# Side-chain changes in a minibinder for a Micromonosporaceae phosphohistidine phosphatase

The starting design was a 64-residue minibinder that laid two helices against a phosphohistidine phosphatase from Micromonosporaceae. All structures and binding effects described here were computed, not measured.

Target sequence: MTLRTLILLRHAKAETPGEVPDFDRSLTERGTSDADAAGAWLVDERLHPDLVICSPAKRTRQTWQAASVALAQGDRAHGAPEVHYADQLYYGGRTEVFDLLHAVPETTRTILLVGHNPTVSEVSALLIPDDQWDGLAVELKTAGLAVHTSEAPWSEAQPKGMRLSRRHTARG

Starting design: MSEEEKRLLREFGEVLAKIINQARDVYEKEGPEAFKWNFFPFLSQIEDWVSLQEIKLEEARARQ

Co-folded model of the target and the binder:
Amino acid sequence: MTLRTLILLRHAKAETPGEVPDFDRSLTERGTSDADAAGAWLVDERLHPDLVICSPAKRTRQTWQAASVALAQGDRAHGAPEVHYADQLYYGGRTEVFDLLHAVPETTRTILLVGHNPTVSEVSALLIPDDQWDGLAVELKTAGLAVHTSEAPWSEAQPKGMRLSRRHTARG
Amino acid sequence: MSEEEKRLLREFGEVLAKIINQARDVYEKEGPEAFKWNFFPFLSQIEDWVSLQEIKLEEARARQ
Repeated sequence: MTLRTLILLRHAKAETPGEVPDFDRSLTERGTSDADAAGAWLVDERLHPDLVICSPAKRTRQTWQAASVALAQGDRAHGAPEVHYADQLYYGGRTEVFDLLHAVPETTRTILLVGHNPTVSEVSALLIPDDQWDGLAVELKTAGLAVHTSEAPWSEAQPKGMRLSRRHTARG
Repeated sequence: MSEEEKRLLREFGEVLAKIINQARDVYEKEGPEAFKWNFFPFLSQIEDWVSLQEIKLEEARARQ
């Protein structure tokens, strides 16, 4: 049986909405610093993604780019992850996340998914099994991470099916 | 209410109006079928906006 790890990451702090098209909003300087810290945290926790699924929005791409620097520096023994930009993470919700997980090759061990609220928070909450659920919804802050694990195949990813092992809000 | 809190409340309304206007402009230009394509981006903008307000309020209160 193979342990599978899903890491949900909400993009870091971005510019105020309403000034530019939403797709093109950039991280702030604070957001970039926090995204660097998210990458450092992944290294410190020995979380080494072999697949990254990232929303194509500028702020999610920038979050991944910043985090990837720390991962590349701290993870010299592992190859770089395969990176997949999925429109469904920008234009879709929780159903689209599960559809994406169902399509992942079963040889994948660790996924980093970089997306948006409310979707990433909803997915994290949905994944928590009943015996771990404490009655409170998980709300990811910007640059927040939730780490879920399961021995089930990715094709069977479903609500209540992946334990929450860690949460973190990265601040640099 | 402090002057900084009054300013933040006004900014809240102004930015929310901009987000709504952008969504309306997209729907008017592309028609009602664009709702599905813009629903989740609209939600994510609201969530990002709320997160920014929480941070600003925390910072304002810390300076008091």

The binder's first helix ran along the target loop from T16 to E19. Its second helix stretched from target Y90 and Y91, past P118, to a basic cluster formed by target R10, R25 and R59. Each step changed the parent sequence, meaning the best design up to that point, and was judged against it.

## Step 1: E47R

Binder E47, in the second helix, touched target N117 and P118, made a backbone hydrogen bond to R10, and lay near the like-charged E139. As far as predicted binding went, E47R was strongly detrimental and was dropped. The variant could not be placed reliably. Arginine may have been too long, or unwelcome beside target R10.

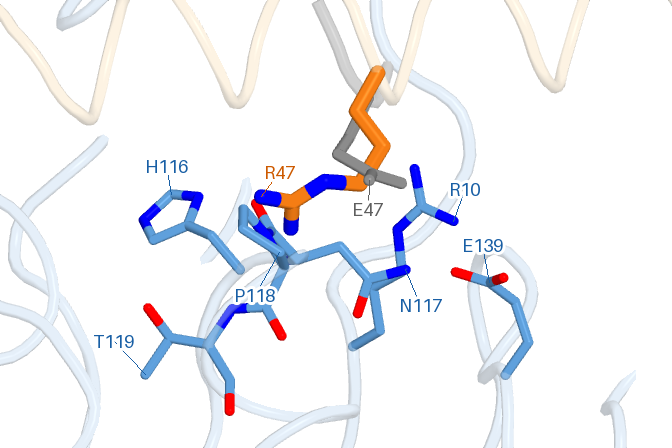
E47R laid onto the parent's pose, with the old side chain gray, the new one orange, and target residues including R10, N117 and E139 blue. Dashes in these pictures mark polar contacts in a single prediction; a bond that most other predictions lack is treated as absent in the text.

## Step 2: W37H

Binder W37, in the second helix, only grazed target Y91. W37H was predicted to improve binding greatly, and it entered the parent sequence. Histidine rested against Y91, suggesting that its smaller ring fitted beside the tyrosine more easily than the bulky indole had.

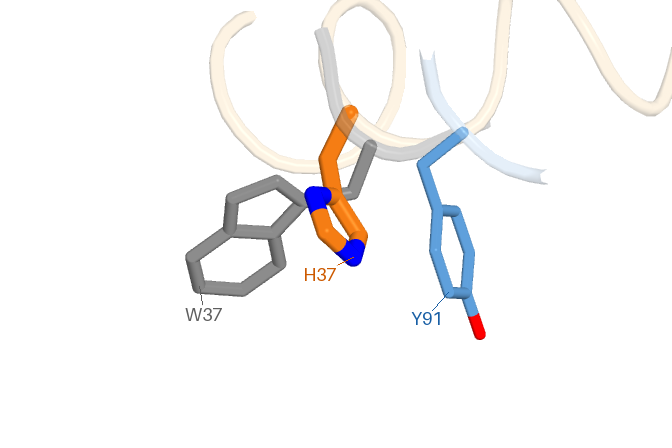
W37H beside target Y91.

## Step 3: E47S

Binder E47 still lay against target N117 and P118, close to R10 and E139. With E47S in the binder, predicted affinity rose, and the change was kept. Serine retained only the N117 contact. Relief from repulsion by target E139 plausibly outweighed the contacts given up.

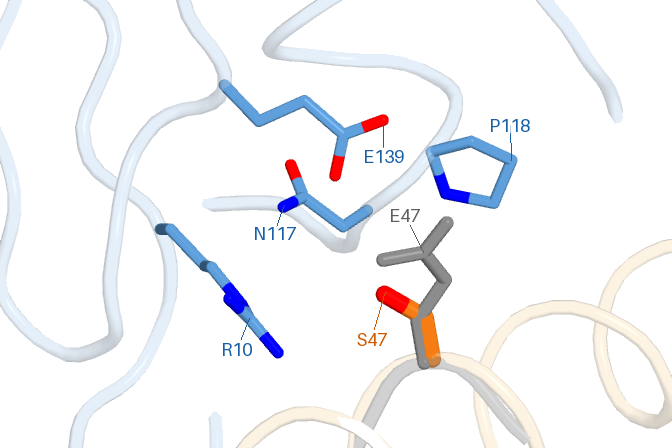
E47S with target R10, N117, P118 and E139.

## Step 4: P41I

Binder P41, in the second helix, nestled against target Y90 and Y91. The computed verdict on P41I was much weaker binding, so proline stayed. Isoleucine touched both tyrosines and also target D22, while target P17 gained binder Q45 and lost binder V15. Those distant shifts suggest that replacing proline altered the helix's shape or seating.

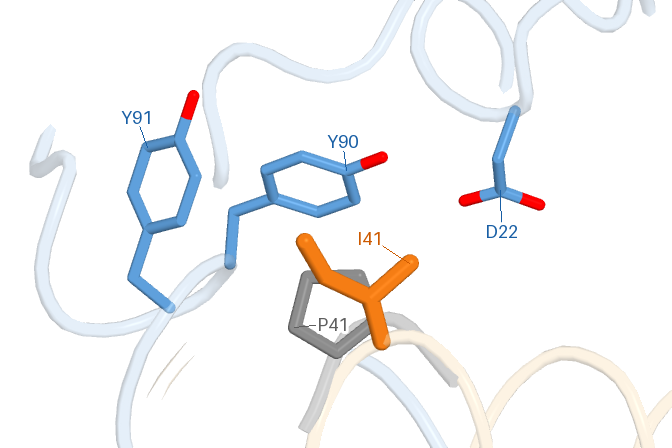
P41I with target D22, Y90 and Y91.

## Step 5: F40N

Binder F40, in the second helix, covered target Y91, G92 and G93. For predicted binding, F40N was neutral and was not adopted. Asparagine touched Y91 and G92 and hydrogen-bonded to the Y91 backbone, perhaps compensating for the lost aromatic surface.

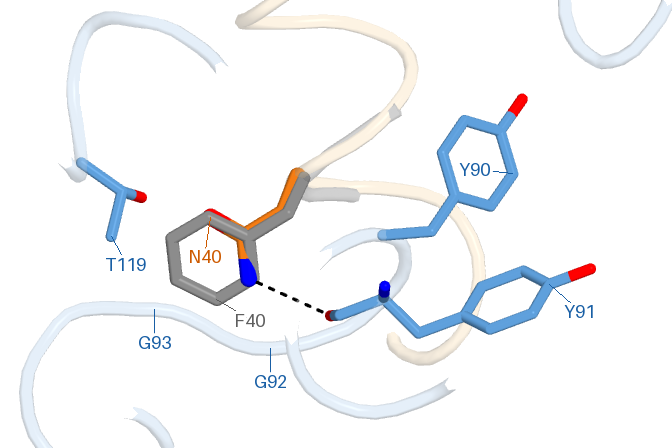
F40N near target Y91, G92 and G93.

## Step 6: D48Q

Binder D48, in the second helix, formed salt bridges with target R10, R25 and R59 and a hydrogen bond with H11. D48Q was predicted to impair binding severely and was discarded. No dependable bound arrangement emerged. Glutamine can form hydrogen bonds, but it is longer and lacks the negative charge that likely anchored the binder among the arginines.

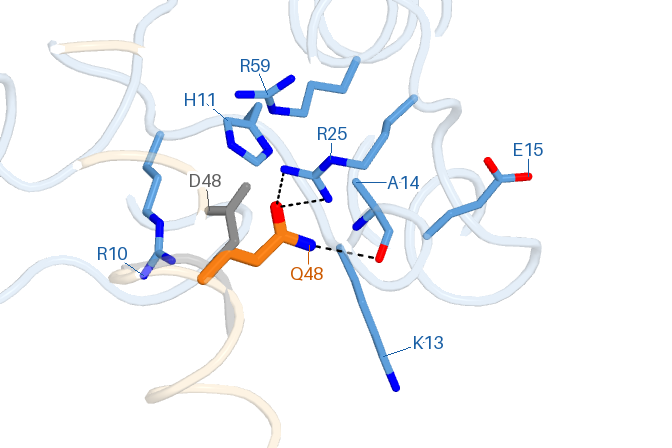
D48Q among target R10, H11, R25 and R59.

## Step 7: V15Y

Binder V15, in the first helix, sat against target T16 and P17. When V15Y went in, modelled affinity fell, so valine remained. Tyrosine touched P17 and hydrogen-bonded to the backbone of target P17 and G18. However, binder K18 lost its salt bridge to target E19, and binder I19 left P17. The large ring may have pushed its neighbors off the loop.

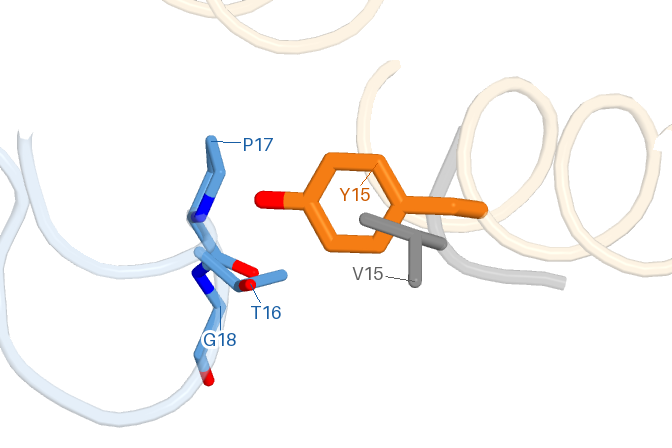
V15Y beside target T16, P17 and G18.

## Step 8: D48Y

Binder D48 still engaged target R10, H11, R25 and R59. The verdict on D48Y was far poorer predicted binding, and aspartate was retained. The variant's position on the target was uncertain. Like glutamine, tyrosine removed the charge, and its bulk may also have crowded the site.

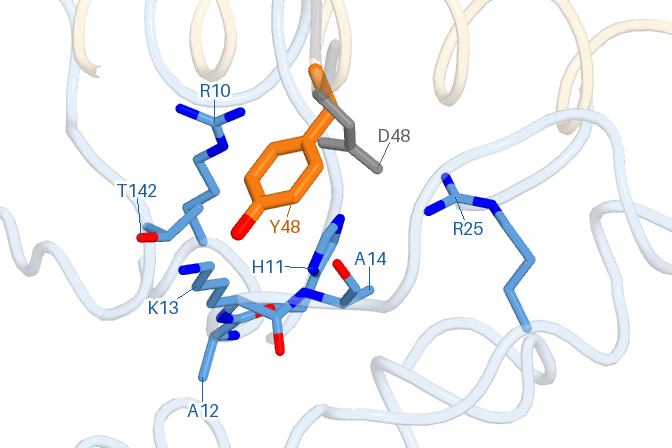
D48Y laid onto the parent's pose, near target R10, H11 and R25.

## Step 9: F40H

Binder F40 lay across target Y91, G92 and G93. In terms of modelled binding, F40H was neutral, and phenylalanine stayed. Histidine preserved the same contacts. Together with F40N, this suggested that the surface accepted polar and nonpolar partners alike.

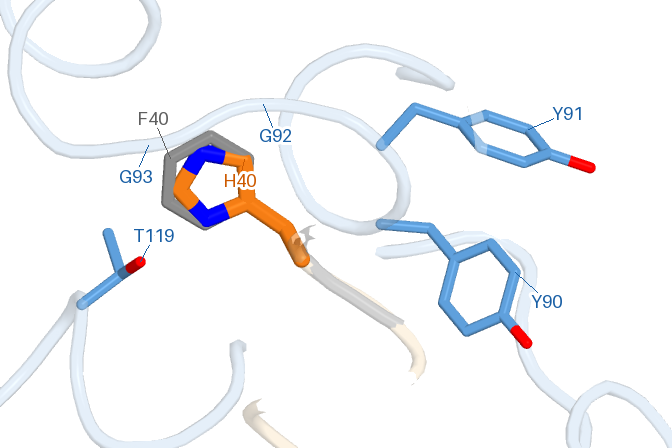
F40H near target Y91, G92 and G93.

## Step 10: W49T

Binder W49, in the second helix, leaned on target T16 and P17. W49T was predicted to improve binding, and it joined the parent sequence. Threonine scarcely reached P17, but binder Q45 now met that proline and binder L52 met target T16. Removing the indole may have let the helix settle closer to the loop.

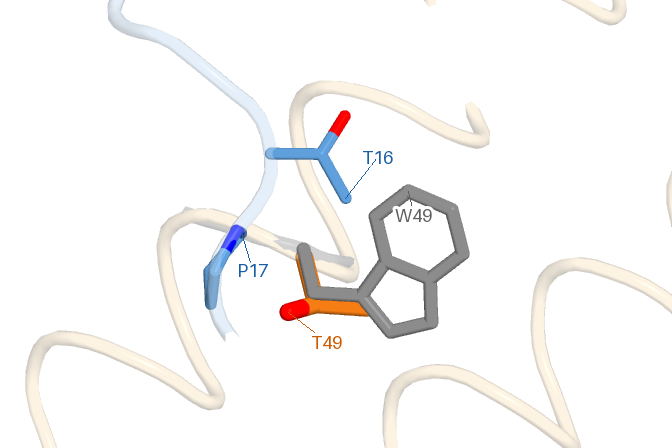
W49T beside target T16 and P17.

## Step 11: Q53Y

Binder Q53, in the second helix, had no lasting contact with the target. With Q53Y in place, predicted affinity held, and the parent sequence was unchanged. Tyrosine found no consistent partner either, as expected for a position outside the interface.

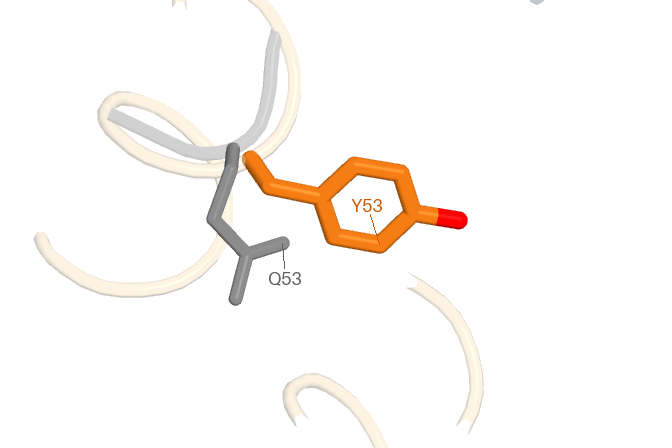
Q53Y, with no target residue near enough to draw.

## Step 12: I19V

Binder I19, in the first helix, rested on target P17. The computed verdict on I19V was steady binding, and isoleucine stayed. Valine, one carbon smaller, only brushed P17, so close packing here was apparently dispensable.

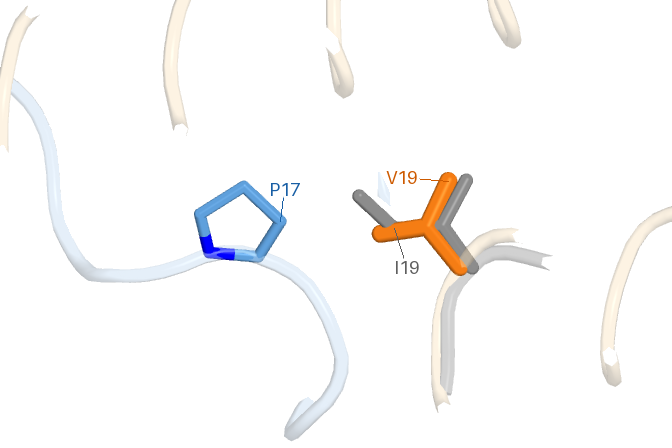
I19V beside target P17.

## Step 13: I19Y

Binder I19, still against target P17, was next replaced by tyrosine. For predicted binding, I19Y was highly detrimental and was set aside. Tyrosine touched P17, and binder S47 gained a backbone hydrogen bond to target R10. Yet binder V15 lost target T16 and P17, and binder K18 lost its salt bridge to target E19. As with V15Y, added bulk seemed to displace the first helix.

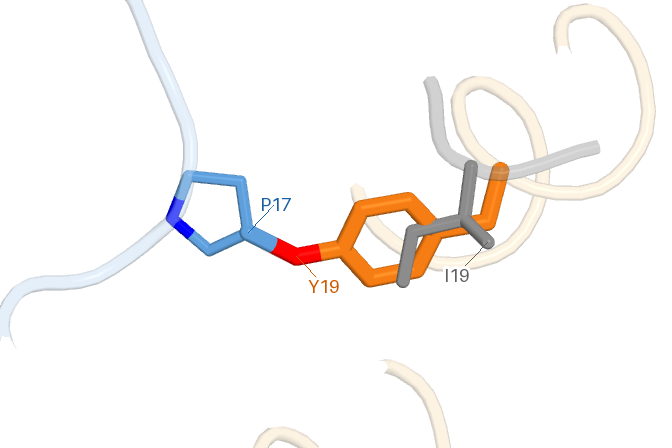
I19Y beside target P17.

## Step 14: L52D

Binder L52, in the second helix, touched target K13 and T16. L52D made no real difference to predicted binding and was not carried forward. Aspartate exchanged that packing for a salt bridge with K13, apparently an even trade.

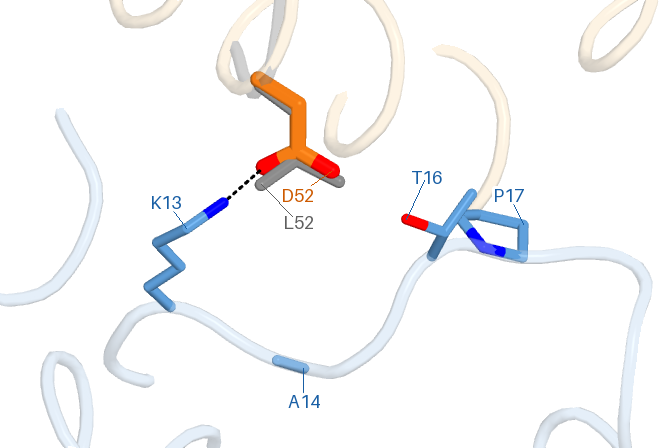
L52D with target K13, A14, T16 and P17.

## Step 15: L43M

Binder L43, in the second helix, lay against target P118. When L43M went in, expected affinity held, and leucine remained. Methionine kept the contact, presumably offering the proline ring a similar hydrophobic surface.

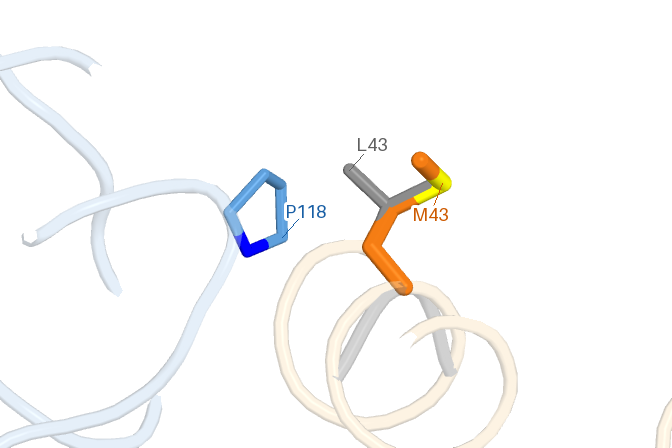
L43M beside target P118.

## Step 16: L43P

Proline next replaced binder L43 opposite target P118. The modelled verdict on L43P was sharply worsened binding, and it was rejected. The P118 contact survived, so contacts did not explain the loss. Proline lacks a backbone amide hydrogen and may have distorted the helix at this position.

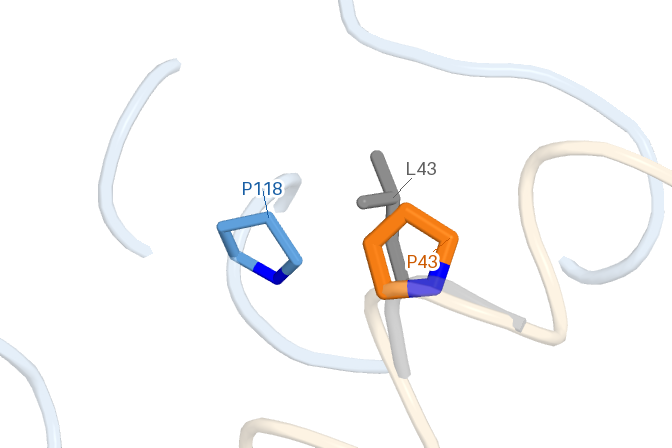
L43P beside target P118.

## Step 17: S47A

Binder S47 touched target N117. As far as computed binding went, S47A was neutral, and serine stayed. Alanine also touched N117, implying that serine's advantage over glutamate came from being small and uncharged, with little owed to its hydroxyl.

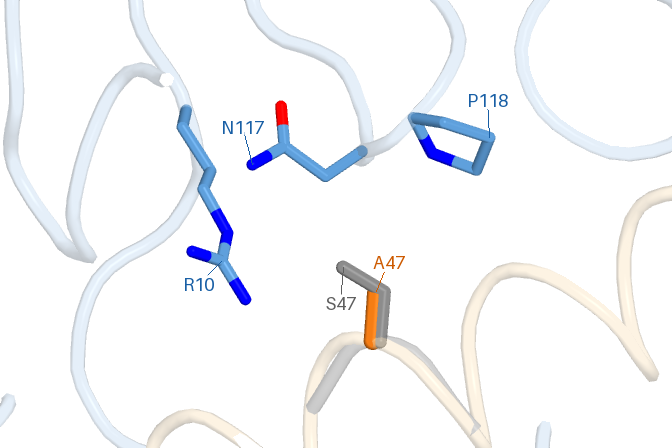
S47A with target R10, N117 and P118.

## Step 18: L43I

Binder L43, on target P118, was exchanged for its isomer. L43I left predicted binding about the same and was not kept. Isoleucine maintained the contact, suggesting, as methionine had, that the exact hydrophobic shape mattered little.

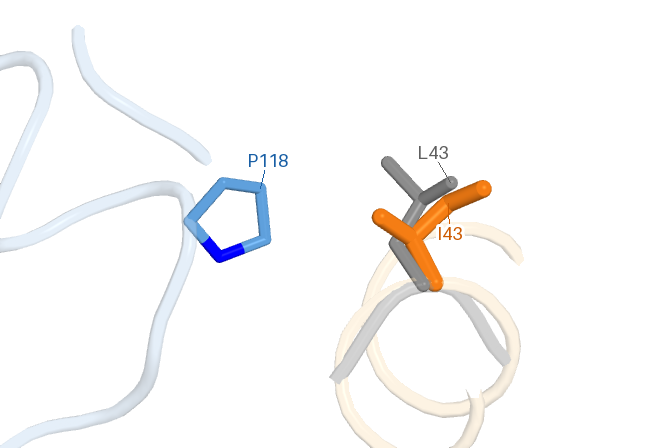
L43I beside target P118.

## The final design: W37H+E47S+W49T

The best design carried W37H+E47S+W49T. Its predicted binding was far better than that of the start, and its interface was modelled with confidence.

Final sequence: MSEEEKRLLREFGEVLAKIINQARDVYEKEGPEAFKHNFFPFLSQISDTVSLQEIKLEEARARQ

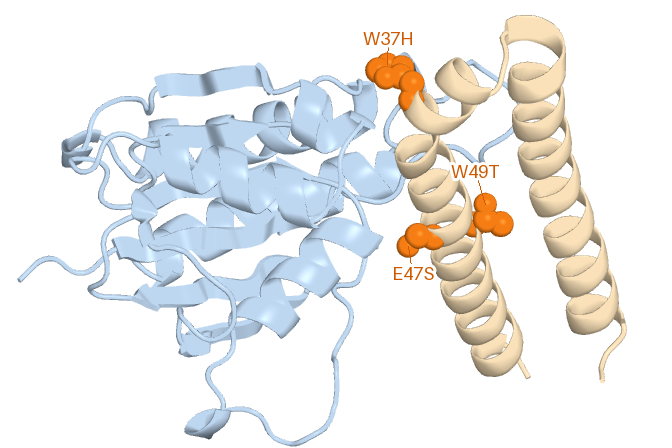
The whole final complex, with the target pale blue, the binder pale orange, and the side chains changed by W37H+E47S+W49T as orange spheres.

## What this target wants from a binder

The predictions favored aspartate at binder position 48, facing target R10, H11, R25 and R59, with binder S44 and S51 hydrogen-bonding to the same cluster. They also favored binder P41 against the target tyrosines. Elsewhere, smaller residues did well: histidine at binder position 37, serine or alanine at 47, and threonine at 49. Compact aliphatic side chains at binder positions 15 and 19 suited the loop around target P17, and leucine, methionine or isoleucine served at 43. Binder positions 40, 52 and 53 tolerated the alternatives tried.

The predictions argued against losing the binder's charge at 48, placing a long charged residue at 47, putting tyrosine at 15 or 19, swapping P41 for isoleucine, or introducing proline at 43. A new contact was a poor bargain when it appeared to unseat the surrounding helix.